Substitutions in a minibinder against ribosomal protein bS6

The starting design was a helical minibinder of 93 residues, modelled against the β-sheet of small ribosomal subunit protein bS6 from a Nitrospirota bacterium. Nothing was measured in the lab; all structures and outcomes were computed predictions.

Target: MPVALYESVFIIHPSTSDDDVNAIIERVREIIAKPGGNVVHVETWGRKKLAYEVKKQRKGNYVLLNYEGGSGVVQELERNFRLMDSVLKFMTIKVDPRIGVLRPHAPSAEGGAAAAPAAEGAPRPEAAVS

Starting binder: SKEYKKQVKKLKKLAKKYSKGSKSPNWKKIFKLIDKLEKIDPKSPKKPKKFRKIIKHLSKIYLYAGLSPKHFRDLKTFMMMKLVPVVPNDNDD

Structure prediction before any mutation:
């Protein structure tokens, strides 16, 4: 049976902490892996202004997810999204394999860290007050 | 709603911009699908499935229109960011 590629976008409540967003993403990886799926790429787009108010929110944390597996993986993932109160919206689209490997607007795992950690110099006093 | 139709018209304008460099017959089908998308109210109880079908079909056939990877991602990103929030989740409304 051919493995299909999918792309899911889900929008997380804007008040969700970065740690909780990461926990949701890790849960999503487990949901996909259990029935034999494979996560290919995760993009966190951060908090974005929504074009429309969703559940009284005007912002949301966008996560884009590329993964492969059978249609049962999609059904299970979407079932779990409906149970996650912090997930405001989601949508899944089947991806043509020819384009599933092209990620021009997200950093891929290309040769280690983005840069050497040379910016450990000066802290930002104004930002550090928080 | 009027804001949804405004966003679909922006999608159509973006697609027209990218179609000028391509003579693929799939552009006819793409614009027909965008026109169908403009005519629906995705918040109607009978229309969310039609909306999802059209979005899935558009995402699949943009490739066949001869788009560069960047133009394909621009159209897909627009749909995901601007149109997805308007669609109710199943069993939400």
């Amino acid at each position: 049976m051919p493995v299909a590629l999918y792309e899911s976008v889900f929008i997380i409540h804007p008040s969700t902490s970065d740690d909780d967003v990461n926990a949701i993403i890790e849960r999503v990886r487990e949901i996909i892996a259990k029935p034999g799926g494979n996560v290919v790429h995760v993009e966190t787009w951060g908090r974005k202004k929504l074009a429309y108010e969703v559940k009284k929110q005007r912002k949301g944390n966008y996560v884009l997810l590329n993964y492969e597996g059978g249609s049962g993986v999609v059904q299970e993932l979407e079932r779990n999204f409906r149970l996650m109160d912090s997930v405001l919206k989601f949508m899944t689209i089947k991806v043509d394999p020819r384009i599933g490997v092209l990620r021009p607007h997200a950093p891929s795992a290309e040769g280690g860290a983005a840069a050497a950690p040379a910016a450990e110099g000066a802290p930002r006093p104004e930002a550090a007050v928080s | 709603s009027k804001e949804y139709k405004k966003q679909v018209k922006k999608l159509k304008k973006l697609a027209k911009k990218y179609s000028k460099g391509s003579k693929s017959p799939n552009w006819k089908k793409i614009f027909k699908l965008i026109d169908k998308l403009e005519k629906i109210d995705p918040k109607s109880p009978k229309k969310p499935k039609k909306f999802r079908k059209i979005i899935k079909h558009l995402s699949k056939i943009y490739l066949y229109a001869g788009l560069s990877p960047k133009h394909f991602r621009d159209l897909k990103t627009f749909m995901m960011m601007k149109l997805v929030p308007v669609v109710p989740n199943d069993n939400d409304d």

The binder's fourth helix made most of the interface. Its Met80, Met81 and Val84 covered a surface that included target Val9, Trp45, Met91 and Ile93, and its Lys76 formed a salt bridge with target Glu7. The third helix reached target Asp96 and Ile99, while the tail ran beside target Lys89 and Phe90. This design was the first baseline, meaning the best design so far, on which new substitutions were made.

1. Glu3Ser + Arg73Glu changed a first-helix residue that grazed target Ala51 and an arginine that lay against target Leu102, Arg103 and Pro104 and hydrogen-bonded to His105. In the modelled complex, the design bound less favorably than the baseline and was dropped. It could not be placed reliably on the target. Reversing the charge near target Glu43 was a plausible cause, though the two substitutions were not separated.

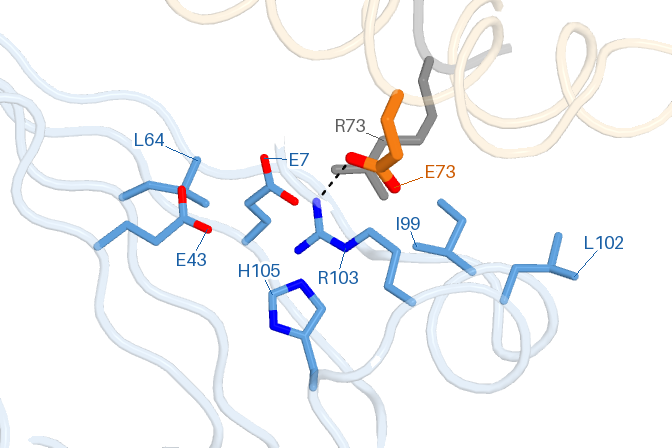
Arg73Glu near target Glu43, Leu102, Arg103 and His105, with the old side chain gray, the new one orange and target residues blue. Only one of the repeated predictions is pictured each time, with dashes for its possible hydrogen bonds; the text follows the consensus of the predictions, so the two can differ.

2. Thr77Ile + Val86Asp altered two fourth-helix residues, the threonine just reaching target His105 and the valine resting on target Tyr52. The predicted result for binding was a loss, and the baseline stood. No dependable arrangement emerged. Aspartate may have been a poor replacement for a hydrophobic group against an aromatic ring, but the isoleucine could also have contributed.

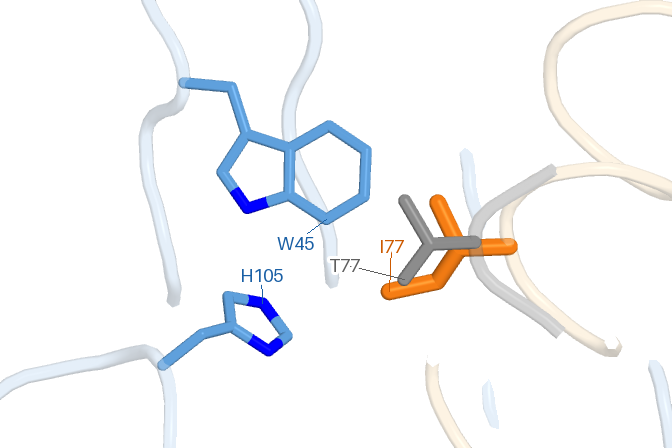
Thr77Ile, superimposed on the earlier design's pose, with target Trp45 and His105.

3. Lys56Arg + Val84Ala replaced a third-helix lysine that brushed target Thr92 and Ile93 and a valine seated on target Val9 and Met91. Predicted affinity went down, and neither was kept. The binder's position was uncertain, but alanine would be expected to leave that hydrophobic patch less well covered.

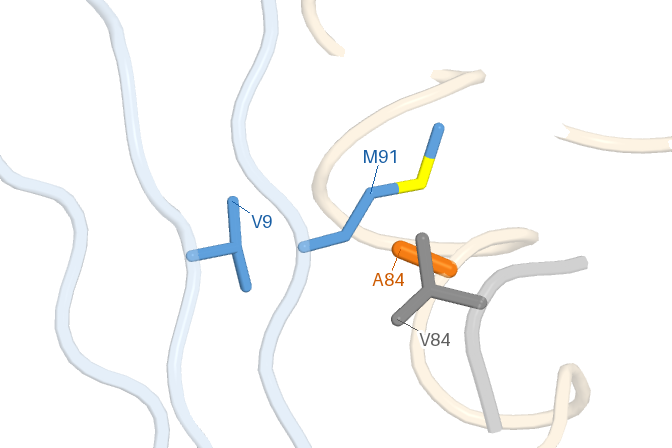
Val84Ala with target Val9 and Met91.

4. Glu3Tyr + Lys82Glu + Val87Ala changed two residues on the fringe of target Ala51 and a tail valine that touched target Met91 and made a backbone hydrogen bond to target Lys89. The design was predicted to bind less favorably than the baseline and was set aside. Without a trustworthy model of the complex, the loss could not be traced to any one substitution.

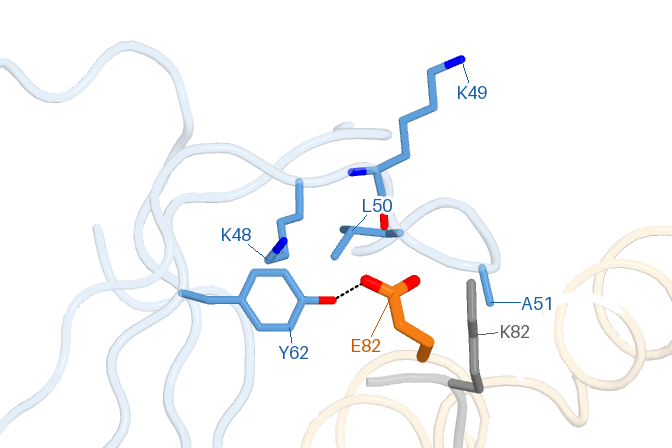
Lys82Glu with target Lys48, Lys49, Leu50, Ala51 and Tyr62.

5. Tyr4Phe + Pro88Asp involved a first-helix tyrosine with no lasting target contact and a tail proline that skimmed target Lys89. Computed binding showed a loss, so the starting design remained the baseline. The complex was too uncertain to read. Removing the proline may have loosened the tail, making it costlier to order against the target.

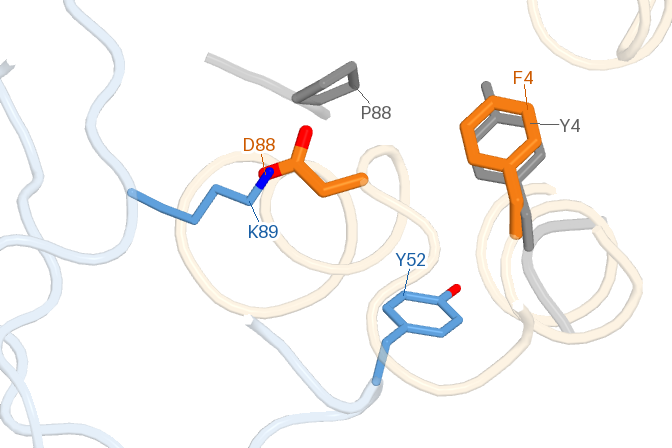
Pro88Asp and Tyr4Phe, superimposed on the earlier design's pose, with target Tyr52 and Lys89.

6. Ser59Asp + Met80Leu replaced a third-helix serine that grazed target Ile93 and the methionine lying on target Val9 and Ile93. Predicted affinity went up sharply, and this became the baseline. The binder shifted, with Asp59 meeting target Ile99 and Leu80 lightly touching several sheet residues, including target Val9, Trp45 and Leu64. Binder Arg52 and Tyr62 gained contacts with target Ile93 and Ile99, respectively, while binder Ile55 left target Met91 and binder Tyr64 lost its hydrogen bond to target Asp96. The shorter, branched leucine may have let the helix settle better, though neither substitution was tested alone.

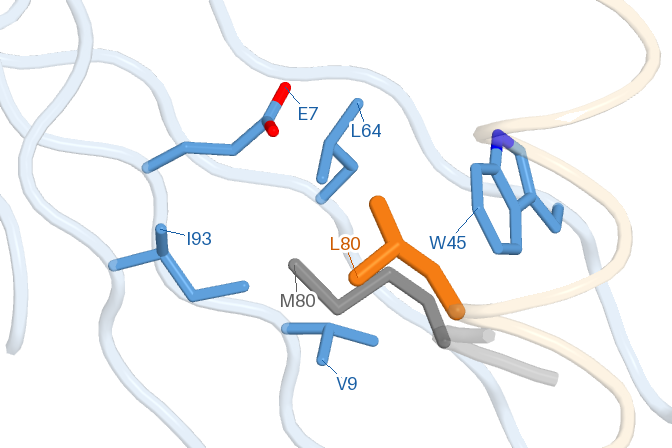
Met80Leu with target Glu7, Val9, Trp45, Leu64 and Ile93.

7. Tyr4Phe alone removed the hydroxyl from a ring that still had no persistent target contact. The design was predicted to bind more favorably than the baseline and replaced it. Phe4 made no lasting contact either, and a new one between binder Lys56 and target Lys94 did not clearly explain the gain. The result cast suspicion on Pro88Asp in design 5, although the background had changed.

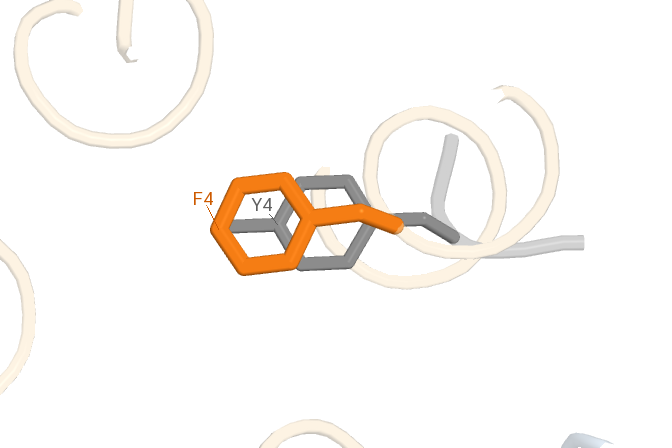
Tyr4Phe, with no target residue near enough to be drawn.

8. Glu38Leu + Lys76Tyr + Pro85Glu changed a second-helix residue outside the interface, the lysine paired with target Glu7, and a proline loosely touching target Ile11, Leu50, Tyr52 and their neighbors. For binding, the prediction was a large loss, and all were discarded. In a shifted pose, Tyr76 hydrogen-bonded to target Glu7 and Arg103, and Glu85 to target Tyr62 and the Ala51 backbone. These bonds probably did not repay the cost of losing a salt bridge and putting a carboxylate in largely hydrophobic surroundings.

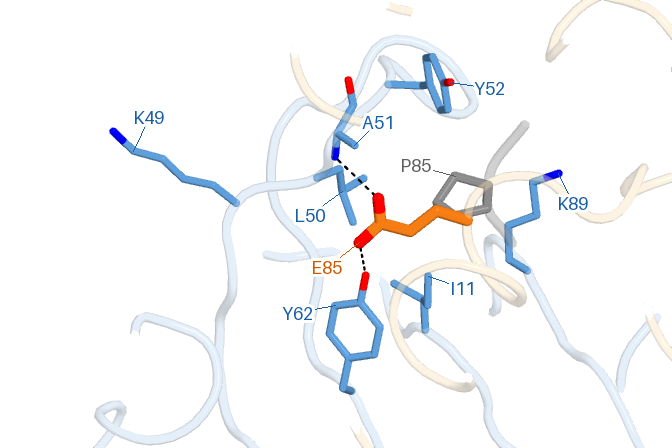
Pro85Glu with target Ile11, Leu50, Ala51, Tyr52 and Tyr62.

9. Asp59Ser + Val84Thr replaced the aspartate against target Ile99 and the valine on target Val9 and Met91. Predicted affinity fell steeply, leaving the baseline unchanged. No reliable placement was found. Threonine has nearly the shape of valine but carries a hydroxyl, so this and design 3 suggested that binder position 84 needed both bulk and hydrophobicity, though neither isolated it.

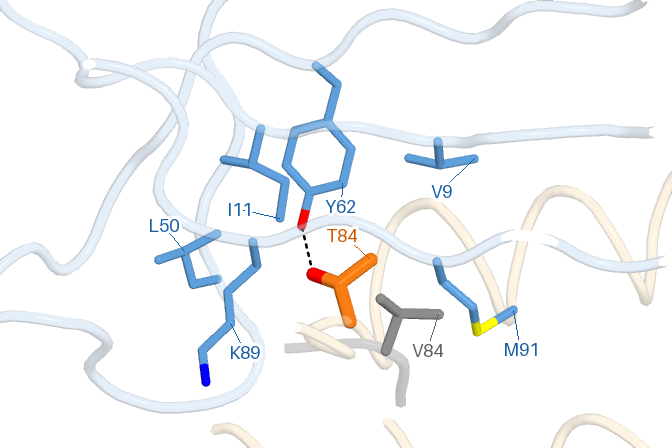
Val84Thr with target Val9, Ile11, Tyr62 and Met91.

10. Asn89Gln lengthened a tail side chain that only brushed target Lys89 and Phe90. The design was predicted to bind more favorably and became the baseline. Binder Gln89 lay against target Phe90 and hydrogen-bonded to its backbone, while binder Lys56 lost contact with target Lys94. The extra methylene likely gave the amide the reach to engage that strand.

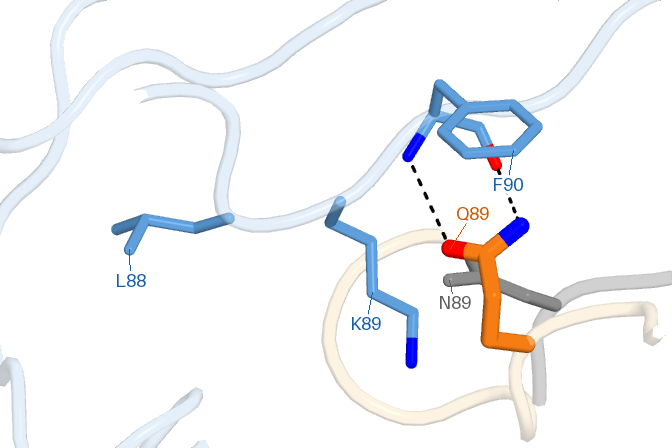
Asn89Gln with target Leu88, Lys89 and Phe90.

11. Lys47Ala + Pro85Val changed a third-helix lysine with no regular target partner and the proline, which by then touched target Ile11 and made a backbone hydrogen bond to target Lys89. The computed result was a gain in binding, and both were carried forward. The binder moved, setting Val85 against target Ala51, Tyr52 and Val54 and taking Val87 off target Met91. Valine probably suited this nonpolar site better than the glutamate of design 8 and, unlike proline, offered a backbone NH. Any contribution from Ala47 was unresolved.

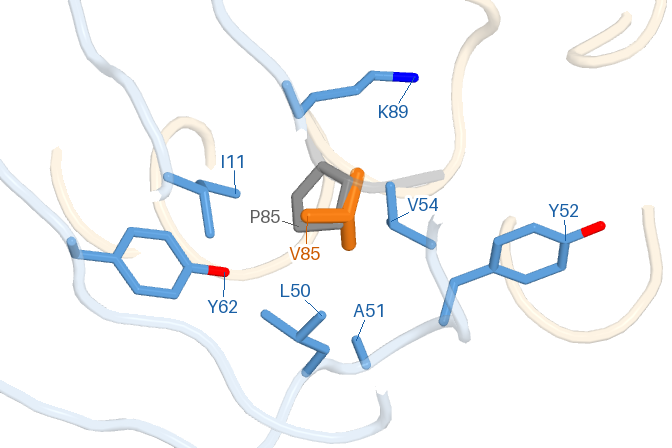
Pro85Val with target Ile11, Ala51, Tyr52, Val54 and Lys89.

12. Lys50Leu + Asp59Ser + Phe78Lys replaced the aspartate on target Ile99 and two residues, in the third and fourth helices, with no sustained target contact. Predicted affinity went up, giving a new baseline. Ser59 only grazed target Ile99, and Leu50 and Lys78 of the binder stayed off the interface. The pose shifted, however, and binder Phe4 met target Ala51 with a hydrogen bond between their backbones. Binder Lys6 came near the like charge of target Lys49, and binder Phe51 and Arg52 left target Met91. The benefit may have come indirectly, through the seating of the first helix. Asp59 seemed dispensable, pointing toward Met80Leu in design 6 and Val84Thr in design 9.

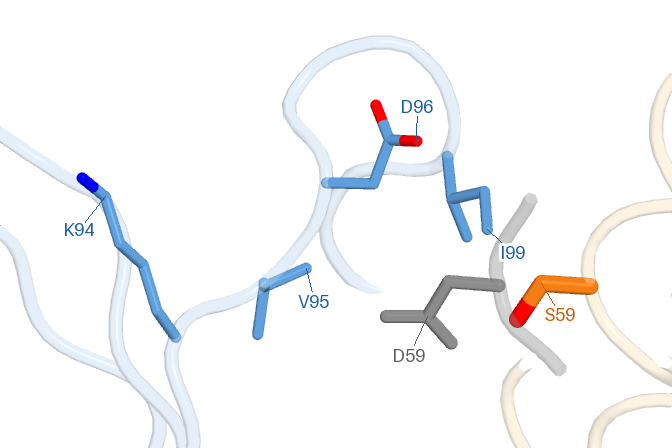
Asp59Ser with target Lys94, Val95, Asp96 and Ile99.

13. Arg73Phe + Gln89Glu replaced the arginine, now salt-bridged to target Glu43 and lying along Leu102 to Pro104, and the glutamine bonded to the target Phe90 backbone. The modelled design bound far less favorably than the baseline and was dropped. Phe73 touched target Ile99 and Leu102, Glu89 held no stable contact, and the first helix lost contacts as the binder shifted. Both substitutions could have hurt, since phenylalanine cannot form a salt bridge and a carboxylate cannot donate a hydrogen bond.

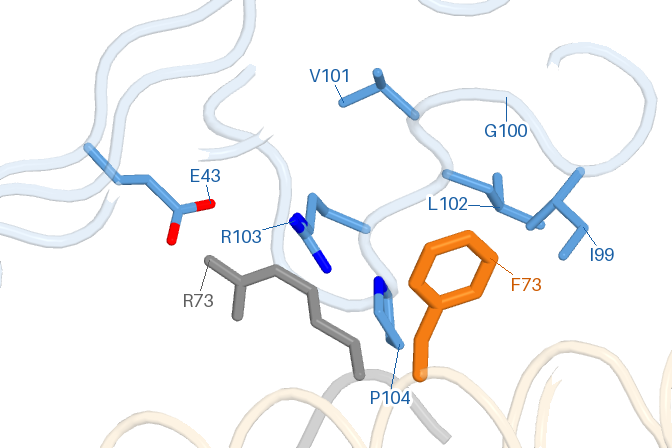
Arg73Phe with target Glu43, Ile99, Leu102, Arg103 and Pro104.

14. Phe72Leu changed a fourth-helix ring that rested against target Ile99 and Leu102. The predicted effect on binding was a large loss, so phenylalanine stayed. The variant had no well-defined position on the target. Leucine is also hydrophobic, which suggested that this target loop needed the size or flat face of the ring.

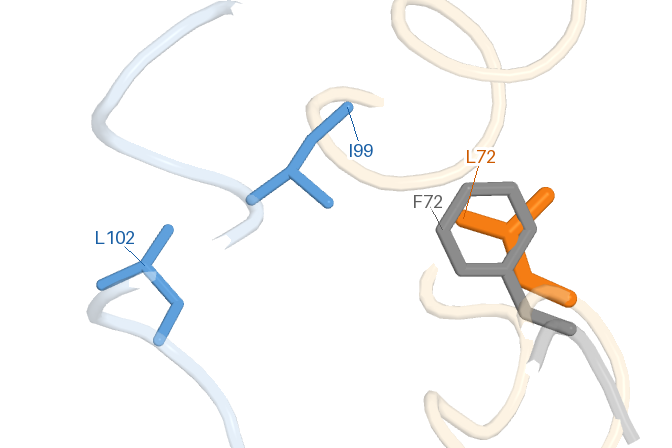
Phe72Leu with target Ile99 and Leu102.

15. Lys78Thr altered a fourth-helix residue with no consistent target contact. Predicted affinity dropped sharply, and lysine was retained. Thr78 also lacked a lasting partner, but binder Gln7 lost its hydrogen bonds to the backbone of target Lys49 and Leu50, even as some contacts formed elsewhere. Local contacts did not explain the loss; β-branched threonine may have disturbed the helix or its packing within the binder.

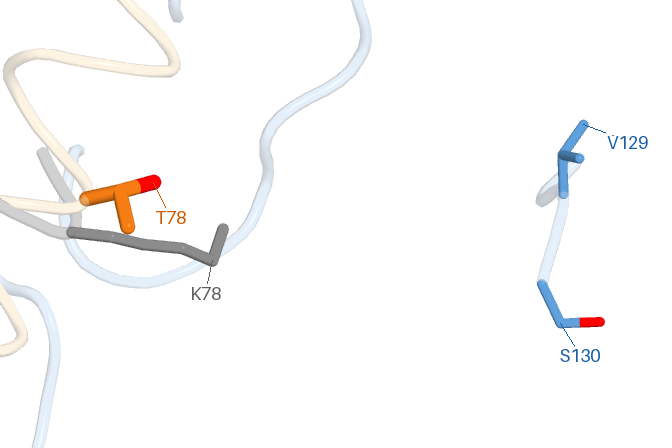
Lys78Thr with target Val129 and Ser130.

16. Val86Trp enlarged a residue that now only skimmed target Tyr52. The design was predicted to bind far less favorably than the baseline and was not kept. Trp86 did settle against target Tyr52, but binder Pro42 lost its contact with that ring and binder Phe4 its packing with target Ala51. The bulky indole probably displaced other parts of the binder from this loop.

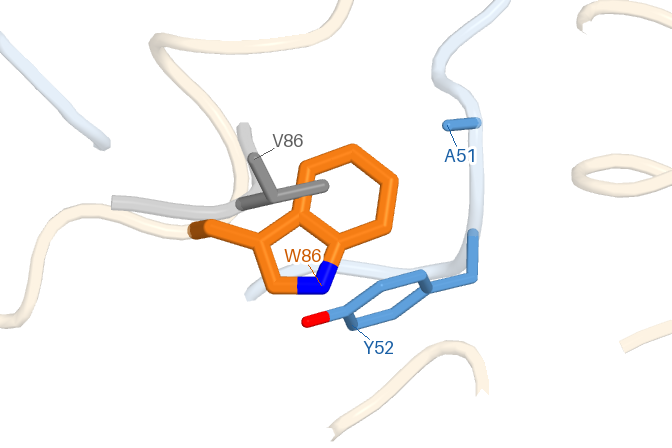
Val86Trp with target Ala51 and Tyr52.

Design 12 was the best overall, with a confidently modelled interface and predicted binding far better than at the start. It carried Tyr4Phe + Lys47Ala + Lys50Leu + Phe78Lys + Met80Leu + Pro85Val + Asn89Gln, position 59 having returned to serine.

Final binder: SKEFKKQVKKLKKLAKKYSKGSKSPNWKKIFKLIDKLEKIDPKSPKAPKLFRKIIKHLSKIYLYAGLSPKHFRDLKTKMLMKLVVVVPQDNDD

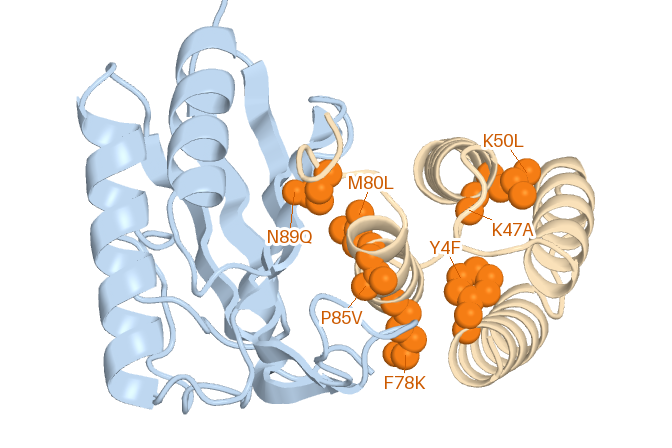
The whole final complex, with the target pale blue, the binder pale orange and side chains that differ from the start as orange spheres.

The predictions favored a binder that laid a hydrophobic helix across the target's sheet: Leu80 on target Val9, Met81 on target Trp45 and Tyr62, Val84 among target Val9, Ile11 and Met91, and Val85 against target Leu50 to Tyr52. At one end they favored an aromatic Phe72 on target Ile99 and Leu102, with positive Arg73 and Lys76 facing target Glu43 and Glu7. Elsewhere, hydrogen bonds to the target backbone held the edges, from binder Gln89 to target Phe90 and from binder Phe4 and Gln7 to the target's Lys49 to Ala51 stretch. The clearest things to avoid, each tested alone, were leucine at binder position 72, threonine at 78 and tryptophan at 86. Less directly, the predictions argued against removing the positive charge at 73 or 76, making 84 smaller or polar, and placing acidic side chains at 85, 86, 88 or 89.